# Shaping a nanobody against a DUF4440 protein

The starting design is a 124-residue nanobody with no well-defined position on its target, a DUF4440 domain-containing protein from a Candidatus Melainabacteria bacterium. Every structure here is a prediction, and every verdict on binding is inferred from those predictions, with nothing measured.

Target: MDTTTVQYEIQVLEDKLVEAELRPDPNFFQTYLDDNAIMVNEGNAAMMKDKVVAAHQPGAGPKFTRVEMFDMQIIDHGTAAVVVCNGEYEMPGKTHKLKFTRTWVKKPEGWRIVSGTVA

Starting nanobody: QVQLQESGGGLVQAGGSLRLSCAASGRTSSIYAVGWFRQAPGKEREFVATVWLSIDYTVYADFVKGRFTLSRDNAKNMVYLQMNSLKPEDTAVYYCGAAGFQWLSVTEGFMDYWGQGTQVTVSS

This is the structural model for those sequences.
């Protein structure tokens, strides 16, 4: 089955996101989150861009020894794409499993994440 | 809404122990992490220890690892900080904070709810 151009471009960015989660690299999130991006989980809590970037500063959380995304679906909507995947974050003595959605929108400056969920 | 109330602070001699308690009430099912922070006069609030409840994972600041132990009683919505081998530099107001977002961060900016604080004073 052929991969669309959008799916290929988003896969490349999603691979970079995995590296940015692992290092961590706040600069990826500073660049690729839209200024109005919002992340939500179950319940009422929400995170805006500044908190997401802060969460990826070195020392802002546990040191991860492995980060993987799998079962990824990238749904091509032309100038937008929706990603659904599972994530696995390993830290000493523990593995944390999460489910994500992310919505990417193509802007004049390139693709930007505008929203996502974490479960 | 979530309300947090700390207790267990006080005056203790160096080398002594204290156990701090954080009682949570209200919409406690929306809490994904509980952490302890401290603030000495003239200093910024600093991370001490945090537990992520759903995965039962605890992280300590480097300066307190080995002396402090975080534990919890889920049935009572209580989180405890057992502080042993206390030093005068541990003197501070200790705050508990709670996060309503499911992410692994120890920064104070991730805490959505705060208690009023409890004073810990360690004399030499």
């Amino acid at each position: 089955m052929d991969t669309t151009t959008v799916q290929y471009e988003i896969q490349v960015l999603e691979d970079k996101l995995v590296e940015a989660e692992l290092r961590p690299d706040p600069n990826f999130f500073q660049t690729y989150l839209d200024d109005n991006a919002i992340m939500v989980n179950e319940g009422n809590a929400a995170m805006m861009k500044d908190k997401v970037v802060a969460a990826h500063q070195p020392g802002a959380g546990p040191k991860f020894t492995r980060v993987e995304m799998f079962d990824m679906q990238i749904i091509d909507h032309g100038t937008a794409a929706v990603v659904v995947c599972n994530g696995e974050y390993e830290m000493p003595g523990k593995t944390h499993k999460l489910k994500f959605t992310r919505t990417w929108v193509k802007k004049p400056e390139g693709w930007r994440i505008v929203s996502g969920t974490v479960a | 809404q979530v309300q947090l109330q700390e207790s267990g602070g006080g005056l203790v001699q160096a080398g002594g122990s204290l156990r701090l308690s954080c009682a949570a009430s209200g919409r406690t099912s929306s809490i994904y992490a509980v952490g302890w922070f401290r603030q000495a006069p003239g200093k910024e609030r600093e991370f001490v220890a945090t537990v992520w409840l759903s995965i039962d994972y605890t992280v300590y600041a480097d300066f307190v690892k080995g002396r402090f132990t975080l534990s919890r009683d889920n049935a009572k919505n209580m989180v405890y900080l057992q502080m042993n081998s206390l030093k005068p530099e541990d003197t501070a107001v200790y705050y508990c904070g709670a996060a309503g977002f499911q992410w692994l961060s120890v920064t104070e900016g991730f805490m959505d709810y705060w208690g009023q604080g409890t004073q810990v004073t360690v004399s030499s």

Residues are numbered sequentially along each chain, without an antibody numbering scheme. Swaps are always in the nanobody, and each mutant is compared with the parent sequence, the best design up to that point.

## 1. What does leucine in place of Gly100 do?

This CDR3 glycine has no settled contacts. With the swap, predicted affinity increases, and the mutant becomes the parent sequence. The backbone of Leu100 hydrogen-bonds to target Asn41. Glycine could offer the same backbone atoms, so leucine may help by making the loop less flexible.

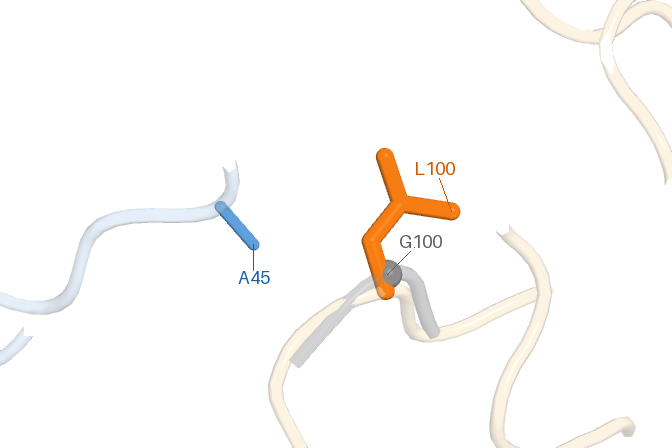
Leucine replacing Gly100 near target Ala45, with the old side chain gray, the new one orange and the target blue. The close-ups each come from a single predicted structure, whose polar contacts are dashed; the description keeps to bonds found in a majority of the models.

## 2. How about isoleucine in place of Leu100 and alanine in place of Leu104?

Leu100 bonds to target Asn41, while Leu104, also in CDR3, rests against target Pro62, Phe64, Met91 and His96. The mutant is predicted to bind worse and has no reliable placement. Alanine probably underfills that largely hydrophobic patch, though isoleucine may share the blame.

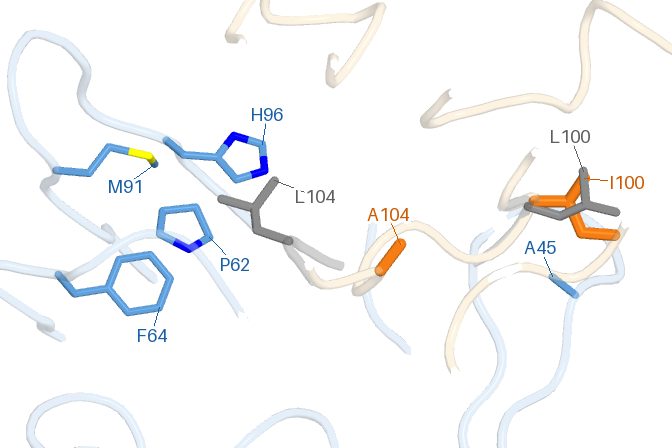
Ile100 and Ala104 on the parent's pose, with target Ala45, Pro62, Phe64, Met91 and His96.

## 3. What happens with alanine in place of both Arg27 and Tyr57?

Arg27 in CDR1 makes no lasting contact. Tyr57 in CDR2 lies against target Met91 and Lys94 and hydrogen-bonds to the backbone of target Pro92. Predicted affinity is lower, and the docking becomes uncertain. Losing the tyrosine's contacts is the likelier cause.

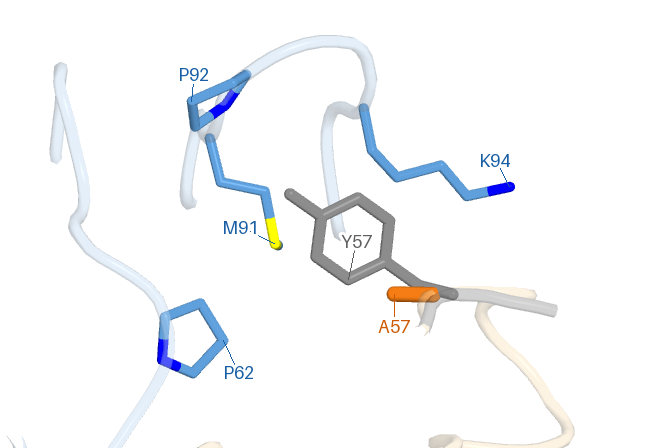
Ala57 on the parent's pose, with target Pro62, Met91, Pro92 and Lys94.

## 4. Do arginine in place of Trp52 and tryptophan in place of Thr107 help?

Trp52 in CDR2 touches target Pro62, and Thr107 in CDR3 touches target Ala60. Predicted affinity decreases sharply, leaving no clear binding position. Arginine may be a poor substitute for a ring beside proline, or the new tryptophan may crowd the target's loop.

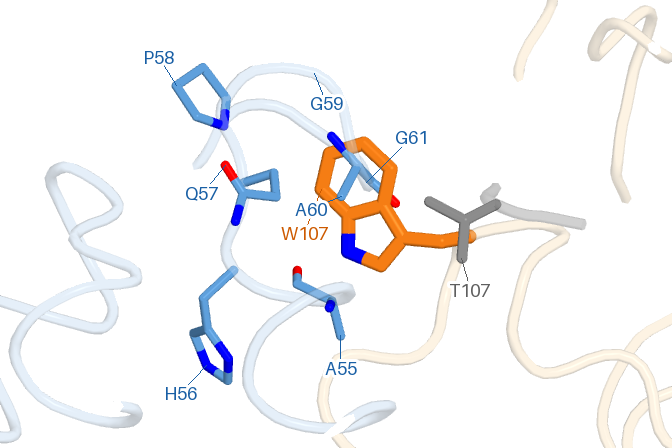
Trp107 on the parent's pose, beside target residues Ala55 through Gly61.

## 5. And isoleucine in place of Trp52, alone?

Only the residue touching target Pro62 changes. This mutant is predicted to bind far more weakly and finds no stable placement, so hydrophobicity alone seems insufficient. One contact hardly explains such a loss; the broad ring may also support the nanobody's own loops.

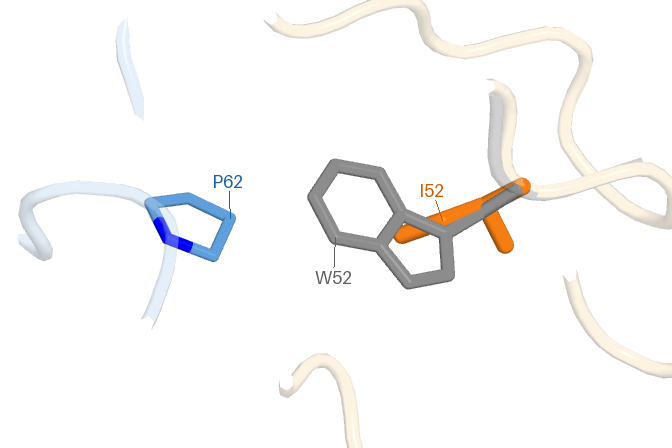
Ile52 on the parent's pose, next to target Pro62.

## 6. What about isoleucine in place of Tyr57 and aspartate in place of Gly109?

Tyr57 meets target Met91, Pro92 and Lys94, and the backbone of Gly109 in CDR3 hydrogen-bonds to target Lys51. By the model, the mutant is less likely to bind, and its position is unresolved. Isoleucine lacks tyrosine's ring and hydroxyl, while aspartate, despite the lysine nearby, may disturb a loop shape that glycine allows.

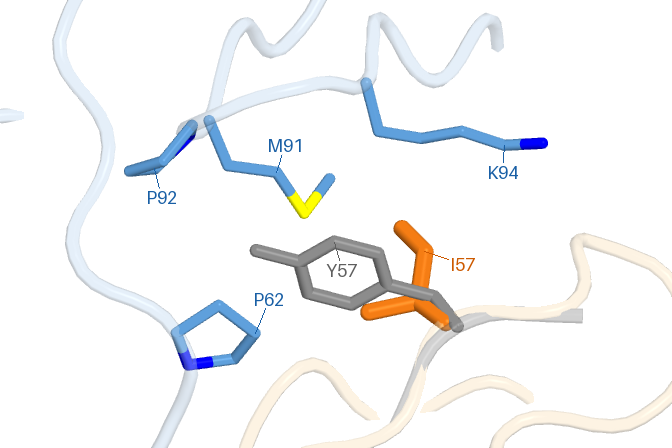
Ile57 on the parent's pose, with target Pro62, Met91, Pro92 and Lys94.

## 7. How do proline in place of Tyr32, phenylalanine in place of Tyr57 and isoleucine in place of Leu104 fare?

Tyr32 in CDR1 has no consistent partner, Tyr57 bonds to target Pro92, and Leu104 covers the patch around target Phe64. Predicted affinity decreases, and no convincing pose emerges. Any swap could be responsible: proline constrains the backbone, phenylalanine drops a hydroxyl, and isoleucine branches closer to the backbone than leucine.

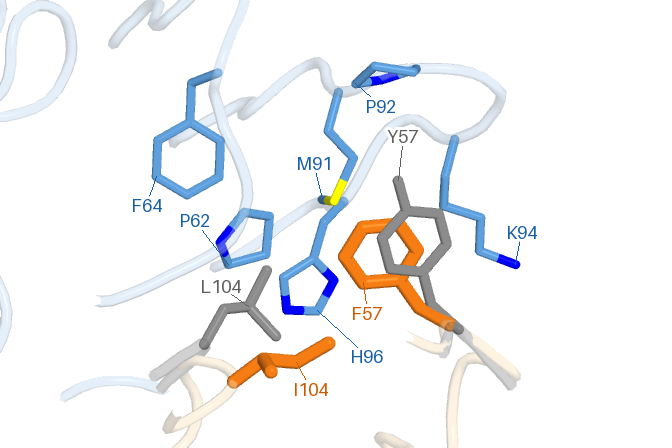
Phe57 and Ile104 on the parent's pose, with target Pro62, Phe64, Met91, Pro92, Lys94 and His96.

## 8. What follows from arginine in place of Ser105 and serine in place of Gly109?

In CDR3, Ser105 hydrogen-bonds to the backbone of target Ala60, and Gly109 to target Lys51. The mutant is predicted to bind more weakly, with no dependable pose. This stretch may need small residues, although neither swap is tested alone.

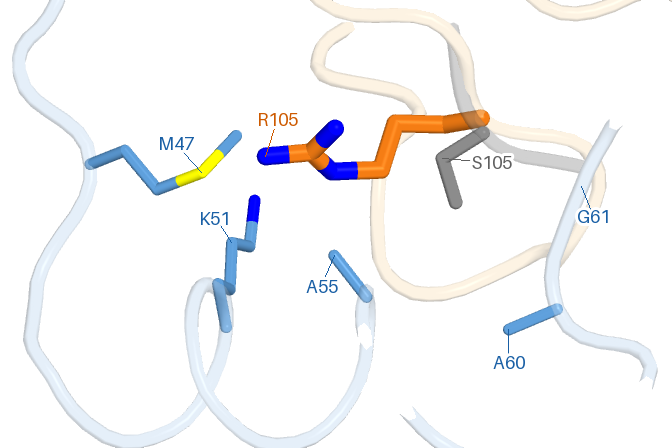
Arginine replacing Ser105, with target Met47, Lys51, Ala55, Ala60 and Gly61.

## 9. What does phenylalanine in place of both Gln102 and Leu104 do?

Gln102 in CDR3 leans on target Leu98, and Leu104 on target Pro62, Phe64, Met91 and His96. Predicted affinity is higher, and both swaps enter the parent sequence.

Phe104 keeps the same partners. Phe102 touches target His96 as well as Leu98, and its backbone bonds to target Asn41, while Leu100 loses its own bond there. The rings plausibly fill this hydrophobic surface better, but their contributions cannot be separated.

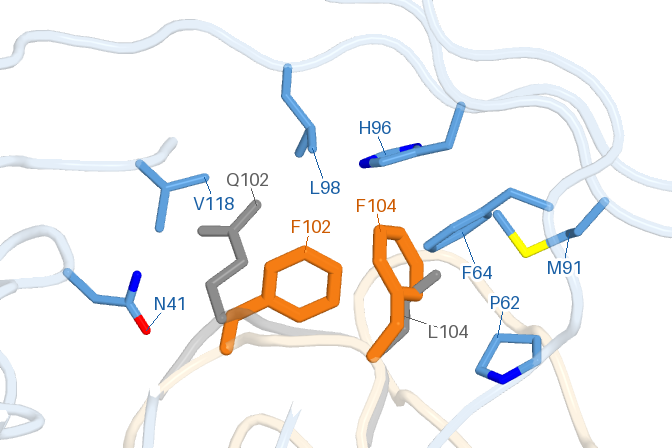
Phe102 and Phe104 with target Asn41, Pro62, Phe64, Met91, His96, Leu98 and Val118.

## 10. How about glycine in place of Trp52 and asparagine in place of Asp112?

Trp52 contacts target Pro62, and Asp112 in CDR3 forms a salt bridge with target Lys51. The mutant is predicted to bind much worse and loses its defined position. Asparagine removes the bridging charge, but replacing Trp52 is already costly alone, so the bridge's worth stays uncertain.

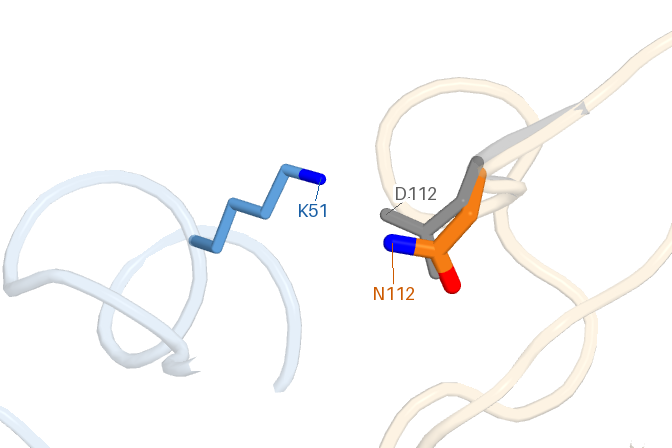
Asn112 on the parent's pose, next to target Lys51.

## 11. Do glutamine in place of Tyr32 and threonine in place of Val106 help?

Tyr32 now touches and hydrogen-bonds to target Asn44. Val106 in CDR3 lies against target Ala60 and Gly61, with a backbone-to-backbone bond to the alanine. The mutant is predicted to bind more tightly, and both swaps carry forward.

Gln32 makes no persistent contact. Thr106 keeps valine's contacts and adds a hydrogen bond to the backbone of target Ala60. A hydroxyl on a valine-sized side chain suits exposed backbone, making threonine the likelier contributor.

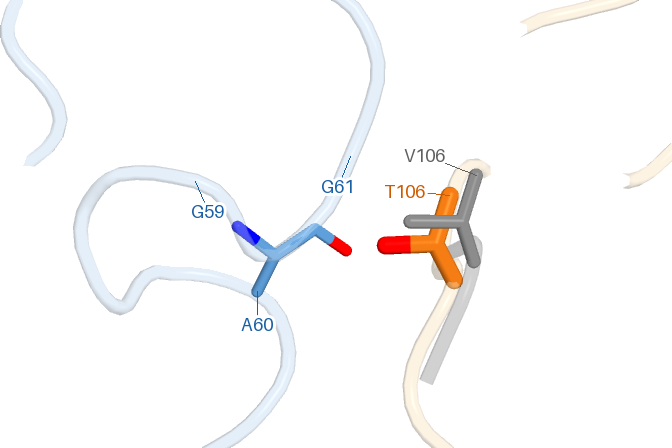
Threonine replacing Val106, beside target Gly59, Ala60 and Gly61.

## 12. What about glutamate in place of Ile55 and Thr107, with asparagine in place of Phe102?

Ile55 in CDR2 touches target His96 and bonds through its backbone to target Lys94. Phe102 meets target Asn41, His96 and Leu98, and Thr107 meets target Ala60. Predicted affinity is far lower, with no settled docking. Charged and polar groups probably suit these close packing contacts poorly.

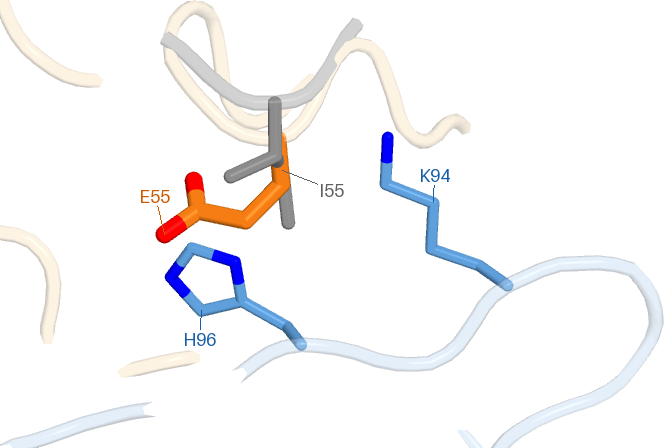
Glu55 on the parent's pose, with target Lys94 and His96.

## 13. What happens with valine in place of Thr106 and tryptophan in place of Phe110?

Thr106 bonds twice to target Ala60, and Phe110 in CDR3 rests on target Met47 and Lys51. By the model, this mutant is much less likely to bind, and its placement is unclear. Valine gives up a hydrogen bond, but earlier parents dock with it, so the combination may be the trouble.

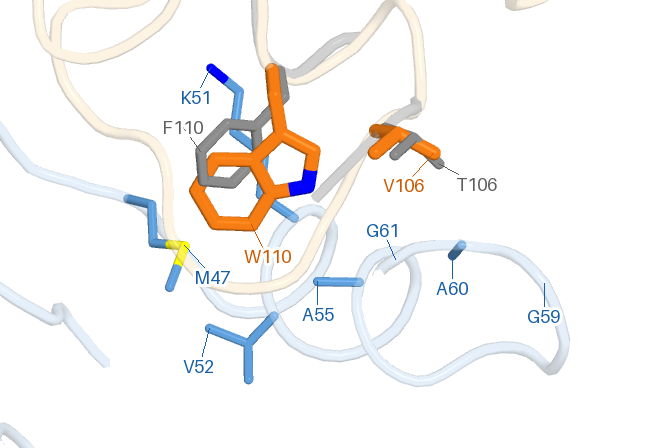
Val106 and Trp110 on the parent's pose, with target Met47, Lys51, Val52, Ala55 and Gly59 through Gly61.

## 14. How do tyrosine in place of Gln32, lysine in place of Ser54 and tryptophan in place of Phe110 fare?

Neither Gln32 nor Ser54 in CDR2 holds a steady contact, while Phe110 touches target Met47 and Lys51. Predicted affinity increases, and all three swaps join the parent sequence.

Trp110 spreads across target Met39, Met48, Lys51, Val52 and Ala55. Tyr32 touches target Asn41, and Lys54 has no regular partner. Leu100 regains its bond to target Asn41 and, with Phe101, reaches target Asn44, though a few packing contacts elsewhere lapse. The larger ring plausibly helps, but given the previous mutant, it seems to depend on its company, perhaps Thr106 or Tyr32.

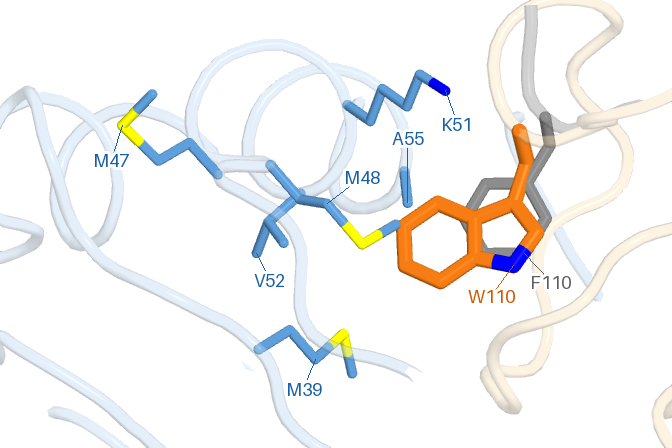
Tryptophan replacing Phe110, with target Met39, Met47, Met48, Lys51, Val52 and Ala55.

## 15. What does isoleucine in place of Phe104 do?

Phe104 sits against target Pro62, Phe64, Met91 and His96. Predicted affinity decreases steeply with this single swap, and the pose is no longer trustworthy. Since leucine also docks here, shape probably matters: isoleucine branches early and may not reach across the patch.

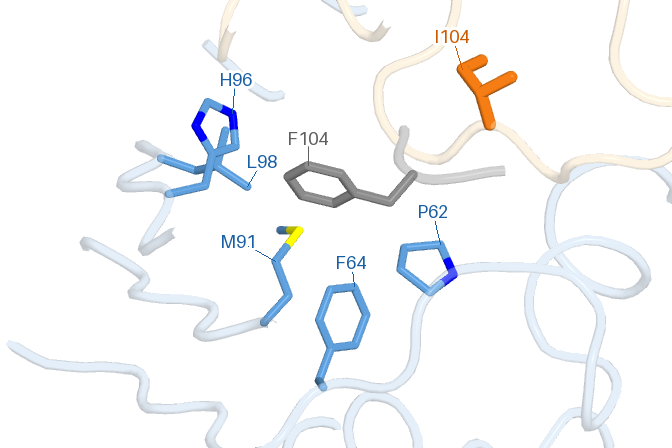
Ile104 on the parent's pose, with target Pro62, Phe64, Met91, His96 and Leu98.

## 16. What about alanine in place of Ile55, phenylalanine in place of Tyr57 and isoleucine in place of Trp103?

Ile55 contacts target Lys94 and His96, and Tyr57 contacts target Pro62, Met91, Pro92 and Lys94. Trp103 in CDR3 nestles among target Glu21, His56, Phe64, Tyr89, Leu98, Phe100 and Val118. The mutant is predicted to bind far worse.

The nanobody shifts. Ile103 reaches only target Met48, Ala55 just grazes target His96, and Phe57 still packs but has no bond to target Pro92. Emptying the tryptophan's aromatic pocket is probably the main cost, though it is not isolated.

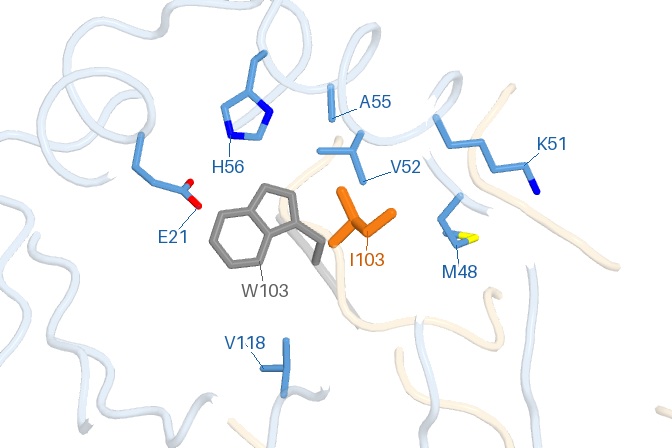
Isoleucine replacing Trp103, with target Glu21, Met48, Lys51, Val52, Ala55, His56 and Val118.

## What this target wants from a binder

The best design overall is mutant 14, which docks confidently and is predicted to bind far better than the start. It carries Lys54, Leu100, Phe102, Phe104, Thr106 and Trp110.

Final nanobody: QVQLQESGGGLVQAGGSLRLSCAASGRTSSIYAVGWFRQAPGKEREFVATVWLKIDYTVYADFVKGRFTLSRDNAKNMVYLQMNSLKPEDTAVYYCGAALFFWFSTTEGWMDYWGQGTQVTVSS

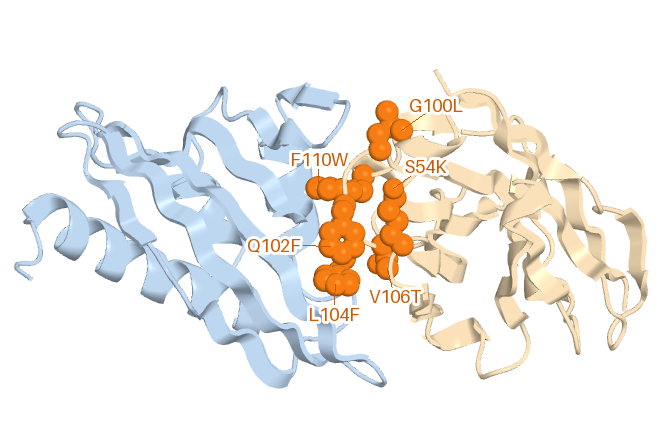
The final complex, target pale blue and nanobody pale orange, with side chains that differ from the start as orange spheres.

The predictions favor an aromatic CDR3. Phe101 lies along the target's strands around Asn41, Phe102 covers target Leu98 and Val118, Trp103 fills the pocket lined by target Tyr89 and Phe100, and Phe104 spans target Pro62 to His96. Trp110 adds packing near target Val52, at least alongside Thr106, Tyr32 and Lys54.

Around that core, the favored designs make polar links: the Leu100 backbone to target Asn41, Thr106 to target Ala60, and Asp112 to target Lys51. In CDR2 they keep the large ring of Trp52, a hydrophobic Ile55, and Tyr57 with its bond to target Pro92.

The clearest things to avoid, by the model, are replacing Trp52 and putting isoleucine at nanobody position 104. Shrinking Trp103, changing Tyr57, making positions 55 or 102 more polar than in the final design, and enlarging positions 105, 107 or 109 also look unfavorable, though that evidence comes only from combined swaps.